Researcher: The target is methylated-DNA--[protein]-cysteine S-methyltransferase from Paraburkholderia.

Target sequence: MVPGYAFPTPLGTVNLRIEDDYVTALELANDSVGGFRNPPSQQRSPRLCELVAGELQEYLEARRRSFTFPFYLRGTPFQRQVWNLVYAIPYGCCVPYQSIAVKLGVGRAGAEDVRVAIVKNPIAIVIPCHRVRLPAGTVPNENFNARMALRTLERADCE

Starting minibinder: MLSPEEKKEREAEFWRLMKKATSTYRQFMEALREYAKGDSADEEELEEKLDEFAESRDKLLDFLKEN

Co-folded model of the target and the binder:
Amino acid sequence: MVPGYAFPTPLGTVNLRIEDDYVTALELANDSVGGFRNPPSQQRSPRLCELVAGELQEYLEARRRSFTFPFYLRGTPFQRQVWNLVYAIPYGCCVPYQSIAVKLGVGRAGAEDVRVAIVKNPIAIVIPCHRVRLPAGTVPNENFNARMALRTLERADCE
Amino acid sequence: MLSPEEKKEREAEFWRLMKKATSTYRQFMEALREYAKGDSADEEELEEKLDEFAESRDKLLDFLKEN
Repeated sequence: MVPGYAFPTPLGTVNLRIEDDYVTALELANDSVGGFRNPPSQQRSPRLCELVAGELQEYLEARRRSFTFPFYLRGTPFQRQVWNLVYAIPYGCCVPYQSIAVKLGVGRAGAEDVRVAIVKNPIAIVIPCHRVRLPAGTVPNENFNARMALRTLERADCE
Repeated sequence: MLSPEEKKEREAEFWRLMKKATSTYRQFMEALREYAKGDSADEEELEEKLDEFAESRDKLLDFLKEN
């Protein structure tokens, strides 16, 4: 069984998956009150949980631009290539998903696979898919709102 | 279509709401940590901090839905 941890943030509830002391998933969910009473001291890997929560707090207060906690990307080789390119997008920048496809040297059909991979990002915020422009309607409204909030926080110009 | 002045106004309101929400979040997380220690557990204070955080979070989320 993979240990889980949930904690609230101003932009939604974060759900973490931790395996072998690495973050393997970070999901921002709409459940506004779930997990508020489950402190890190009551979790498996409490130091990692505290580190993640603390770094996210600093990021949301605009006092941190990158993260130090260990994470591991699980996915196909293609997905990991996409996520690594997204990871390299600097704080405060925004690029169209087609620019990722160009860097990978794929055609129109490959660009669609890039778009799908970006939507399937397992570790939100750390892999900064909010810095990638996607077609309208690609994500649910609540996820769209969180992406816009993160871009505003970073003062990214996503024109 | 928003003018440059309207965009600045919207961004300023976002920052005000975001700063409030992160401030109440910080206070709630501090209260939760102290409660978990059990030294002077104050369940009433914890509930108060949770309510303040939830209110400020809801205002931020409502703003984002409308903008």

Modeller: All the structures and binding effects discussed here are computed predictions, not measurements.

Researcher: Binder L61, in helix 2, only grazes target P10. What does L61Y do?

Modeller: It is predicted to weaken binding, so the starting sequence remains the working design. The variant has no reliable modelled placement on the target, leaving no new contacts to inspect. Tyrosine may simply be too bulky for this edge of the interface.

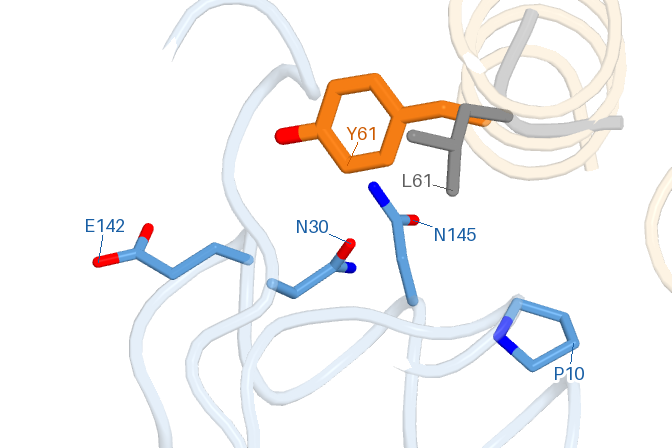
L61Y near target P10 and N145, with the old side chain in gray, the new one in orange and target residues in blue. Each close-up shows one of several predicted models, with close polar atoms joined by dashes; some don't hold up in repeat predictions, and the text doesn't count them.

Researcher: In helix 1, binder F14 rests against target A149 and T152. How does F14M fare?

Modeller: Binding is predicted to weaken, and F14 stays. How this variant would dock is uncertain, but a flat, rigid ring plausibly covers that target helix better than flexible methionine does.

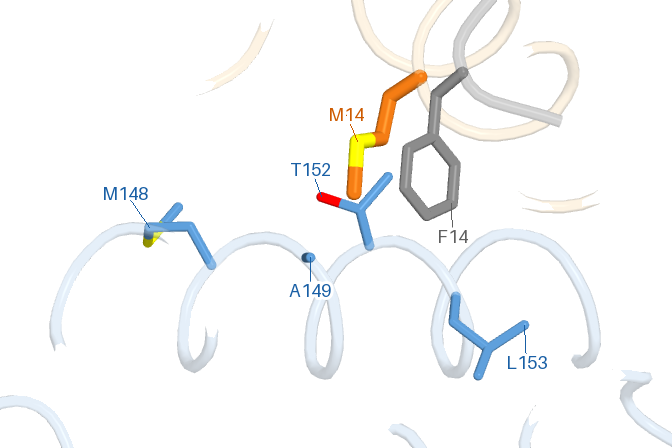
F14M beside target A149, T152 and L153.

Researcher: Binder A21, also in helix 1, sits against target P10. What about A21D?

Modeller: That substitution is predicted to weaken binding and is dropped. No trustworthy bound arrangement emerges. Aspartate probably needs more room than alanine, and the proline ring offers nothing to compensate a charge for losing its surrounding water.

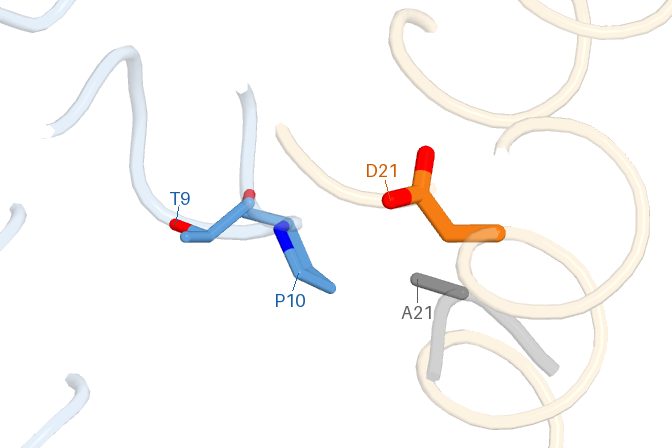
A21D next to target T9 and P10.

Researcher: W15L replaces a helix 1 tryptophan that touches target A62, L153 and R155. What follows?

Modeller: The change is predicted to strengthen binding, so L15 enters the working design. The leucine touches target A156 instead. Elsewhere, binder E11 gains a salt bridge with target R155, while binder R26 comes near the similarly charged target R63. Removing the large ring may let the helix settle more comfortably, outweighing that possible repulsion.

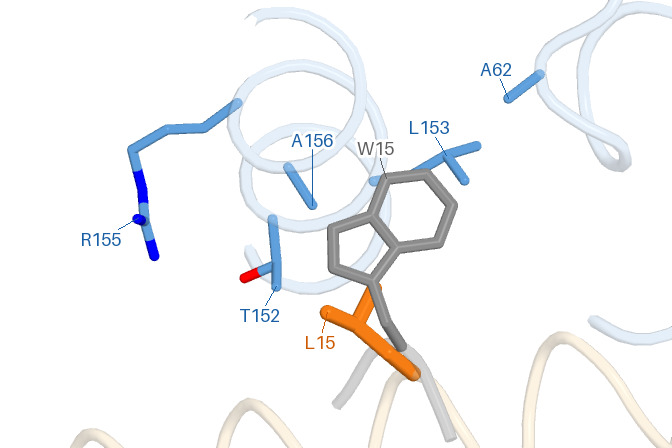
W15L among target A62, L153, R155 and A156.

Researcher: Binder Y25 in helix 1 hydrogen-bonds to the backbone of target P8 and lies against P8, T9, P10 and Q57. What happens with Y25L?

Modeller: It is predicted to strengthen binding greatly, and it is carried forward. Leucine gives up the hydrogen bond but still meets target P8, T9 and P10. Binder M18 now reaches target P10, binder M29 reaches target P8, and binder T22 gains a backbone hydrogen bond with target Q57. A more compact hydrophobic side chain seems to fill this site while letting its neighbours approach.

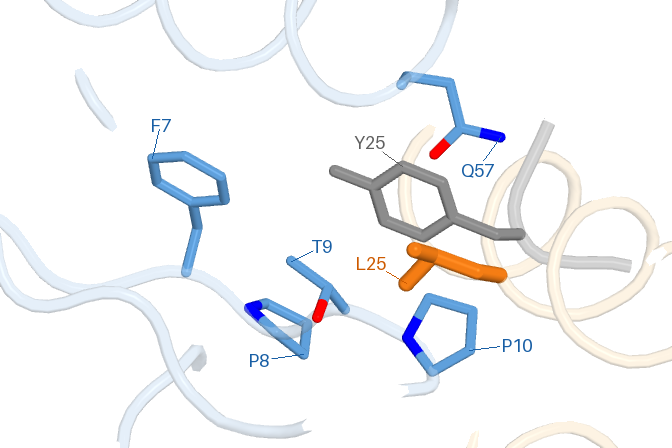
Y25L with target P8, T9, P10 and Q57.

Researcher: Besides its salt bridge with target R155, binder E11 in helix 1 touches target T152 and lies near the negative E159. How does E11M compare?

Modeller: This variant is predicted to weaken binding, so glutamate remains. Methionine contacts target T152 and A156 but cannot pair with R155. The lost attraction may matter more than the added nonpolar contact and the relief from repulsion by E159.

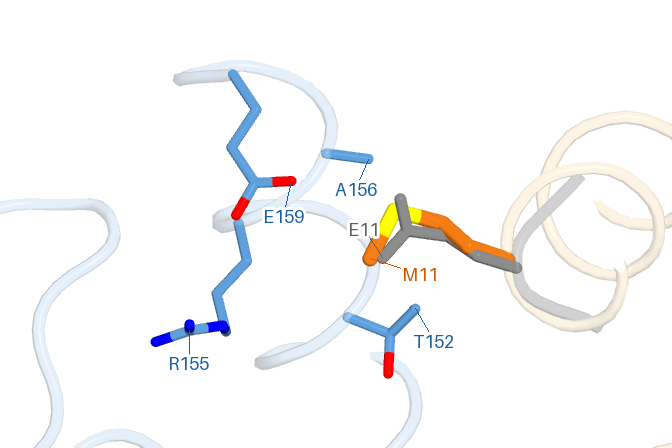
E11M facing target T152, R155, A156 and E159.

Researcher: Binder L50 in helix 2 leans on target V33 and F36. What is the effect of L50F?

Modeller: Phenylalanine is predicted to strengthen binding and joins the working design. Yet F50 makes no persistent contact with the target, and binder M18, L25 and F53 lose their contacts with target P10, T9 and V33, respectively. The contacts do not explain this gain.

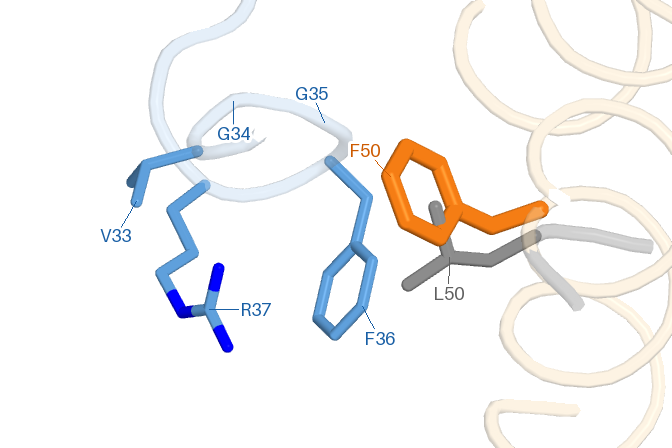
L50F near the target stretch from V33 to R37.

Researcher: In the working design, helix 1 residue L25 now lies against target P8 and Q57. What does L25S do?

Modeller: Binding is predicted to weaken sharply, so leucine is kept. Serine touches only target T9. Binder M18 shifts from target L60 to P10, and binder T22 trades its hydrogen bond with target Q57 for simple contact. Binder K19 reaches target E61, while binder A36 leaves target P39. Taken with the tyrosine result, this suggests a site suited to a medium hydrophobic group, with serine too small and polar.

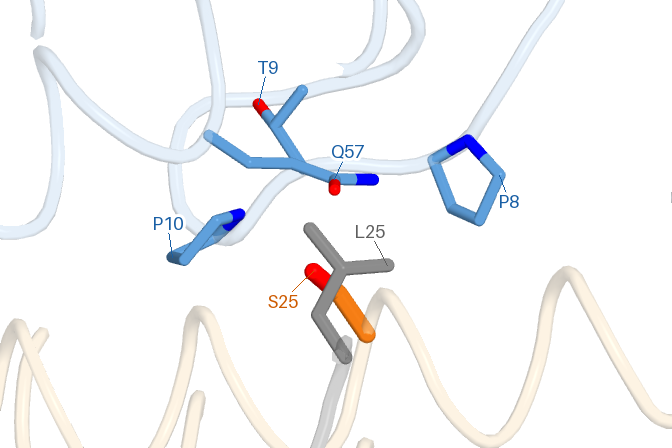
L25S beside target P8, T9 and Q57.

Researcher: Binder R57 in helix 2 lies along target P10. And R57Q?

Modeller: It is predicted to weaken binding, and arginine stays. Glutamine retains the P10 contact and hydrogen-bonds to the backbone of target T9 and V33. Binder T22 and L25 gain contacts on the target's T9–P10 stretch, but binder R26 and A36 lose theirs with target Q57 and P39. The new hydrogen bonds may merely replace bonds to water while shifting the fit elsewhere.

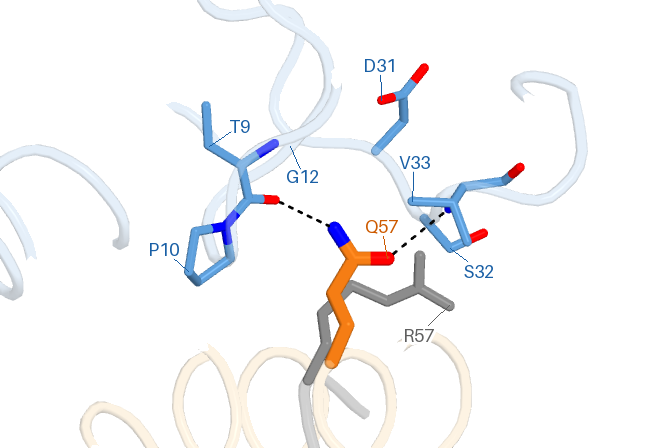
R57Q with target T9, P10 and V33.

Researcher: Near the end of helix 2, binder K65 just brushes target N145. Does K65R matter?

Modeller: Predicted binding is essentially unchanged, and the working design keeps lysine. Arginine makes the same glancing contact, as might be expected when one long, positive side chain replaces another at the rim.

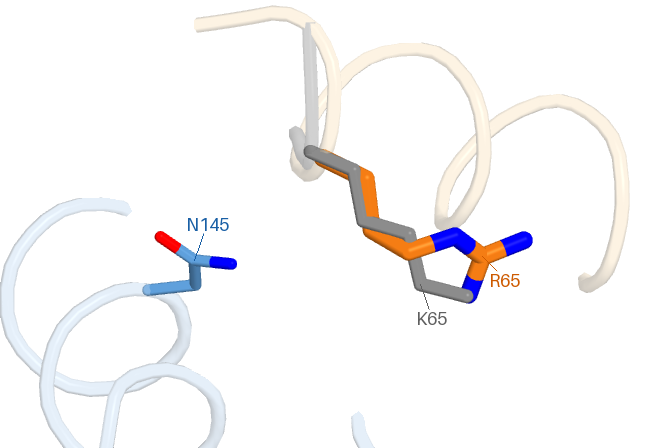
K65R near target N145.

Researcher: Binder E9, early in helix 1, has no lasting contact with the target. What comes of E9A?

Modeller: The variant is predicted to bind about as well, so it is not adopted. Alanine also stays clear of the target, and a new contact between binder L32 and target P39 brings no evident benefit. This position probably contributes little to the interface.

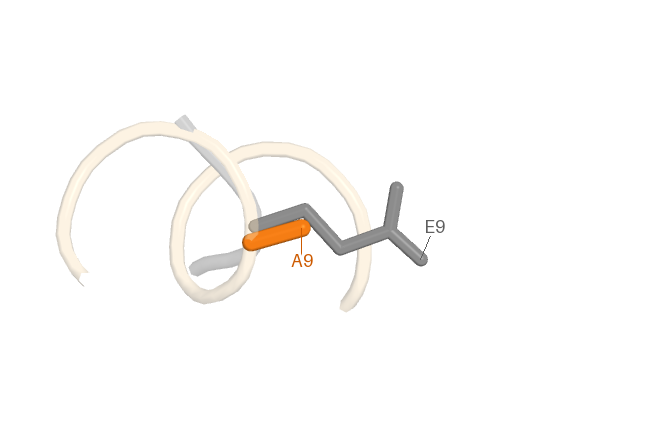
E9A, with no target residue close enough to be drawn.

Researcher: Binder D58 in helix 2 likewise lacks a stable target contact. What if D58K reverses its charge?

Modeller: That is predicted to weaken binding severely, and aspartate is retained. Lysine does not engage the target either. Binder M18, L25 and R57 gain contacts around target T9 and P10, but binder T22 loses its hydrogen bond with target Q57, and binder R26 and A36 come away from target Q57 and P39. The effect looks indirect, perhaps through altered charge interactions within the binder, though the contacts do not establish a cause.

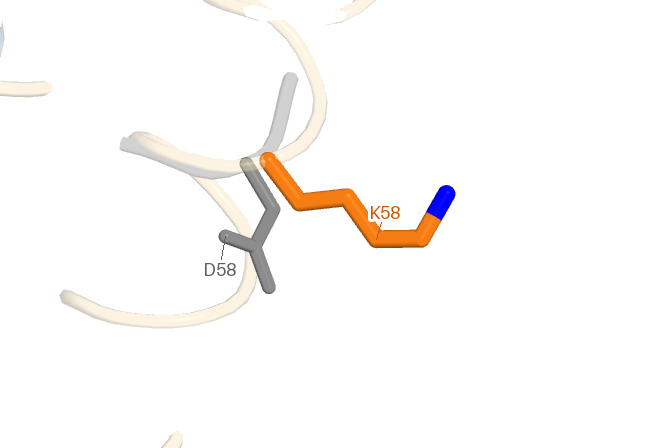
D58K, with no target residue near enough to show.

Researcher: Binder F28 in helix 1 touches target P8 and F36. How does F28Y turn out?

Modeller: It leaves predicted binding about the same, so F28 stays. Tyrosine keeps the P8 contact and hydrogen-bonds to the backbone of target F36 instead of packing against that residue. The two interactions may be roughly an even trade.

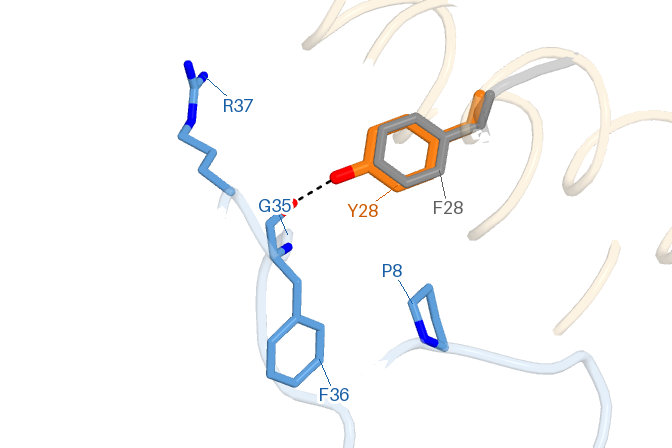
F28Y beside target P8 and F36.

Researcher: Back at binder A21, where helix 1 meets target P10, what does A21F give?

Modeller: The substitution is predicted to weaken binding greatly and is discarded. The complex cannot be modelled with confidence. Since both a charged and an aromatic replacement do worse than alanine, limited space is the likeliest shared explanation.

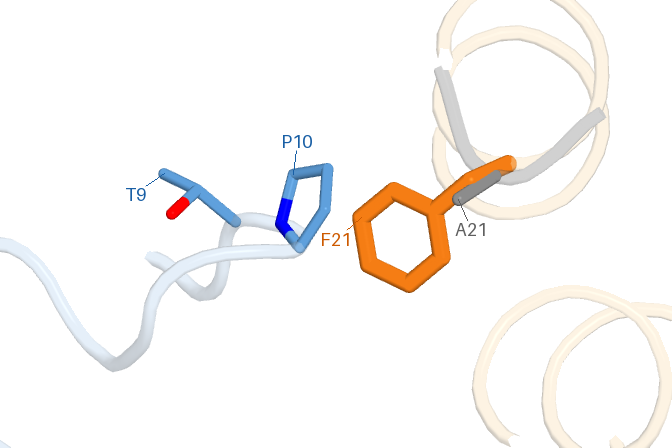
A21F next to target T9 and P10.

Researcher: Binder L64 in helix 2 rests on target A149. What about L64S?

Modeller: Serine is predicted to weaken binding by a wide margin, so leucine remains. S64 touches target F144 instead of A149. Binder F14 loses target L153, although binder M18 regains target P10. Leucine probably completes a hydrophobic patch with F14 that a short, polar side chain cannot maintain.

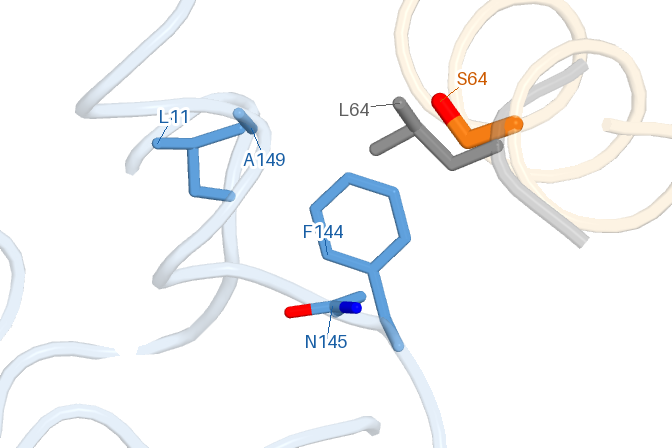
L64S among target L11, F144, N145 and A149.

Researcher: Binder R26 in helix 1 touches target Q57 and forms a salt bridge with E61, but lies near the target's positive R63. What does R26D do?

Modeller: Binding is predicted to weaken drastically, and R26 is kept. No dependable docking is available to show new contacts. Aspartate would presumably lose arginine's reach and turn attraction to target E61 into repulsion, which nearby R63 apparently cannot offset.

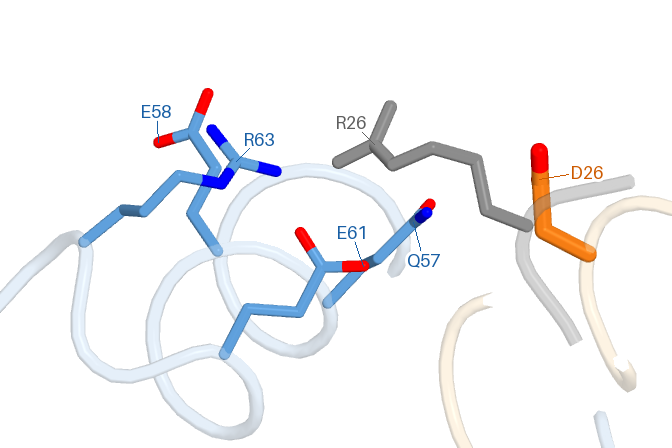
R26D facing target Q57, E58, E61 and R63.

Researcher: Which design is best overall?

Modeller: The one carrying W15L, Y25L and L50F. It is predicted to bind far more strongly than the starting design, and its interface is modelled with confidence.

Final sequence: MLSPEEKKEREAEFLRLMKKATSTLRQFMEALREYAKGDSADEEELEEKFDEFAESRDKLLDFLKEN

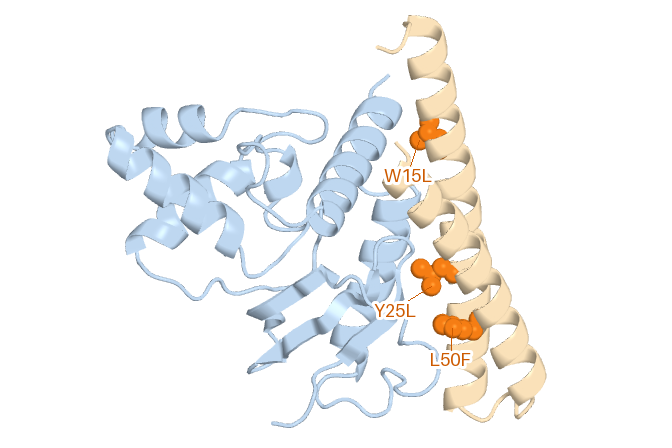
The whole final complex, with the target in pale blue, the binder in pale orange and the side chains from W15L, Y25L and L50F as orange spheres.

Researcher: What does this target want from a binder?

Modeller: The predictions favor a closely fitted, mostly hydrophobic face around target P8 to L11. On the binder, that means a small alanine at 21 and a medium nonpolar leucine at 25, surrounded by M18, F53, L60 and the long side chain of R57. Binder position 28 accepts either phenylalanine or tyrosine beside target P8 and F36.

Along the target helix from A149 to A156, they favor an aromatic ring at binder position 14 and leucines at 15 and 64. Binder R26 supplies a positive partner for target E61, next to the hydrogen bond between binder T22 and target Q57. Glutamate is preferred to methionine at binder position 11, although its salt bridge is absent from the final model. Binder F50 and D58 are favored too, despite making no lasting target contact.

The predictions argue against enlarging binder position 21, placing tyrosine at 61, putting small polar residues at 25 or 64, and reversing the charge at 26 or 58. Extra hydrogen bonds to the target backbone bring no predicted gain at binder positions 28 or 57, so side-chain size and fit appear to be the better guide.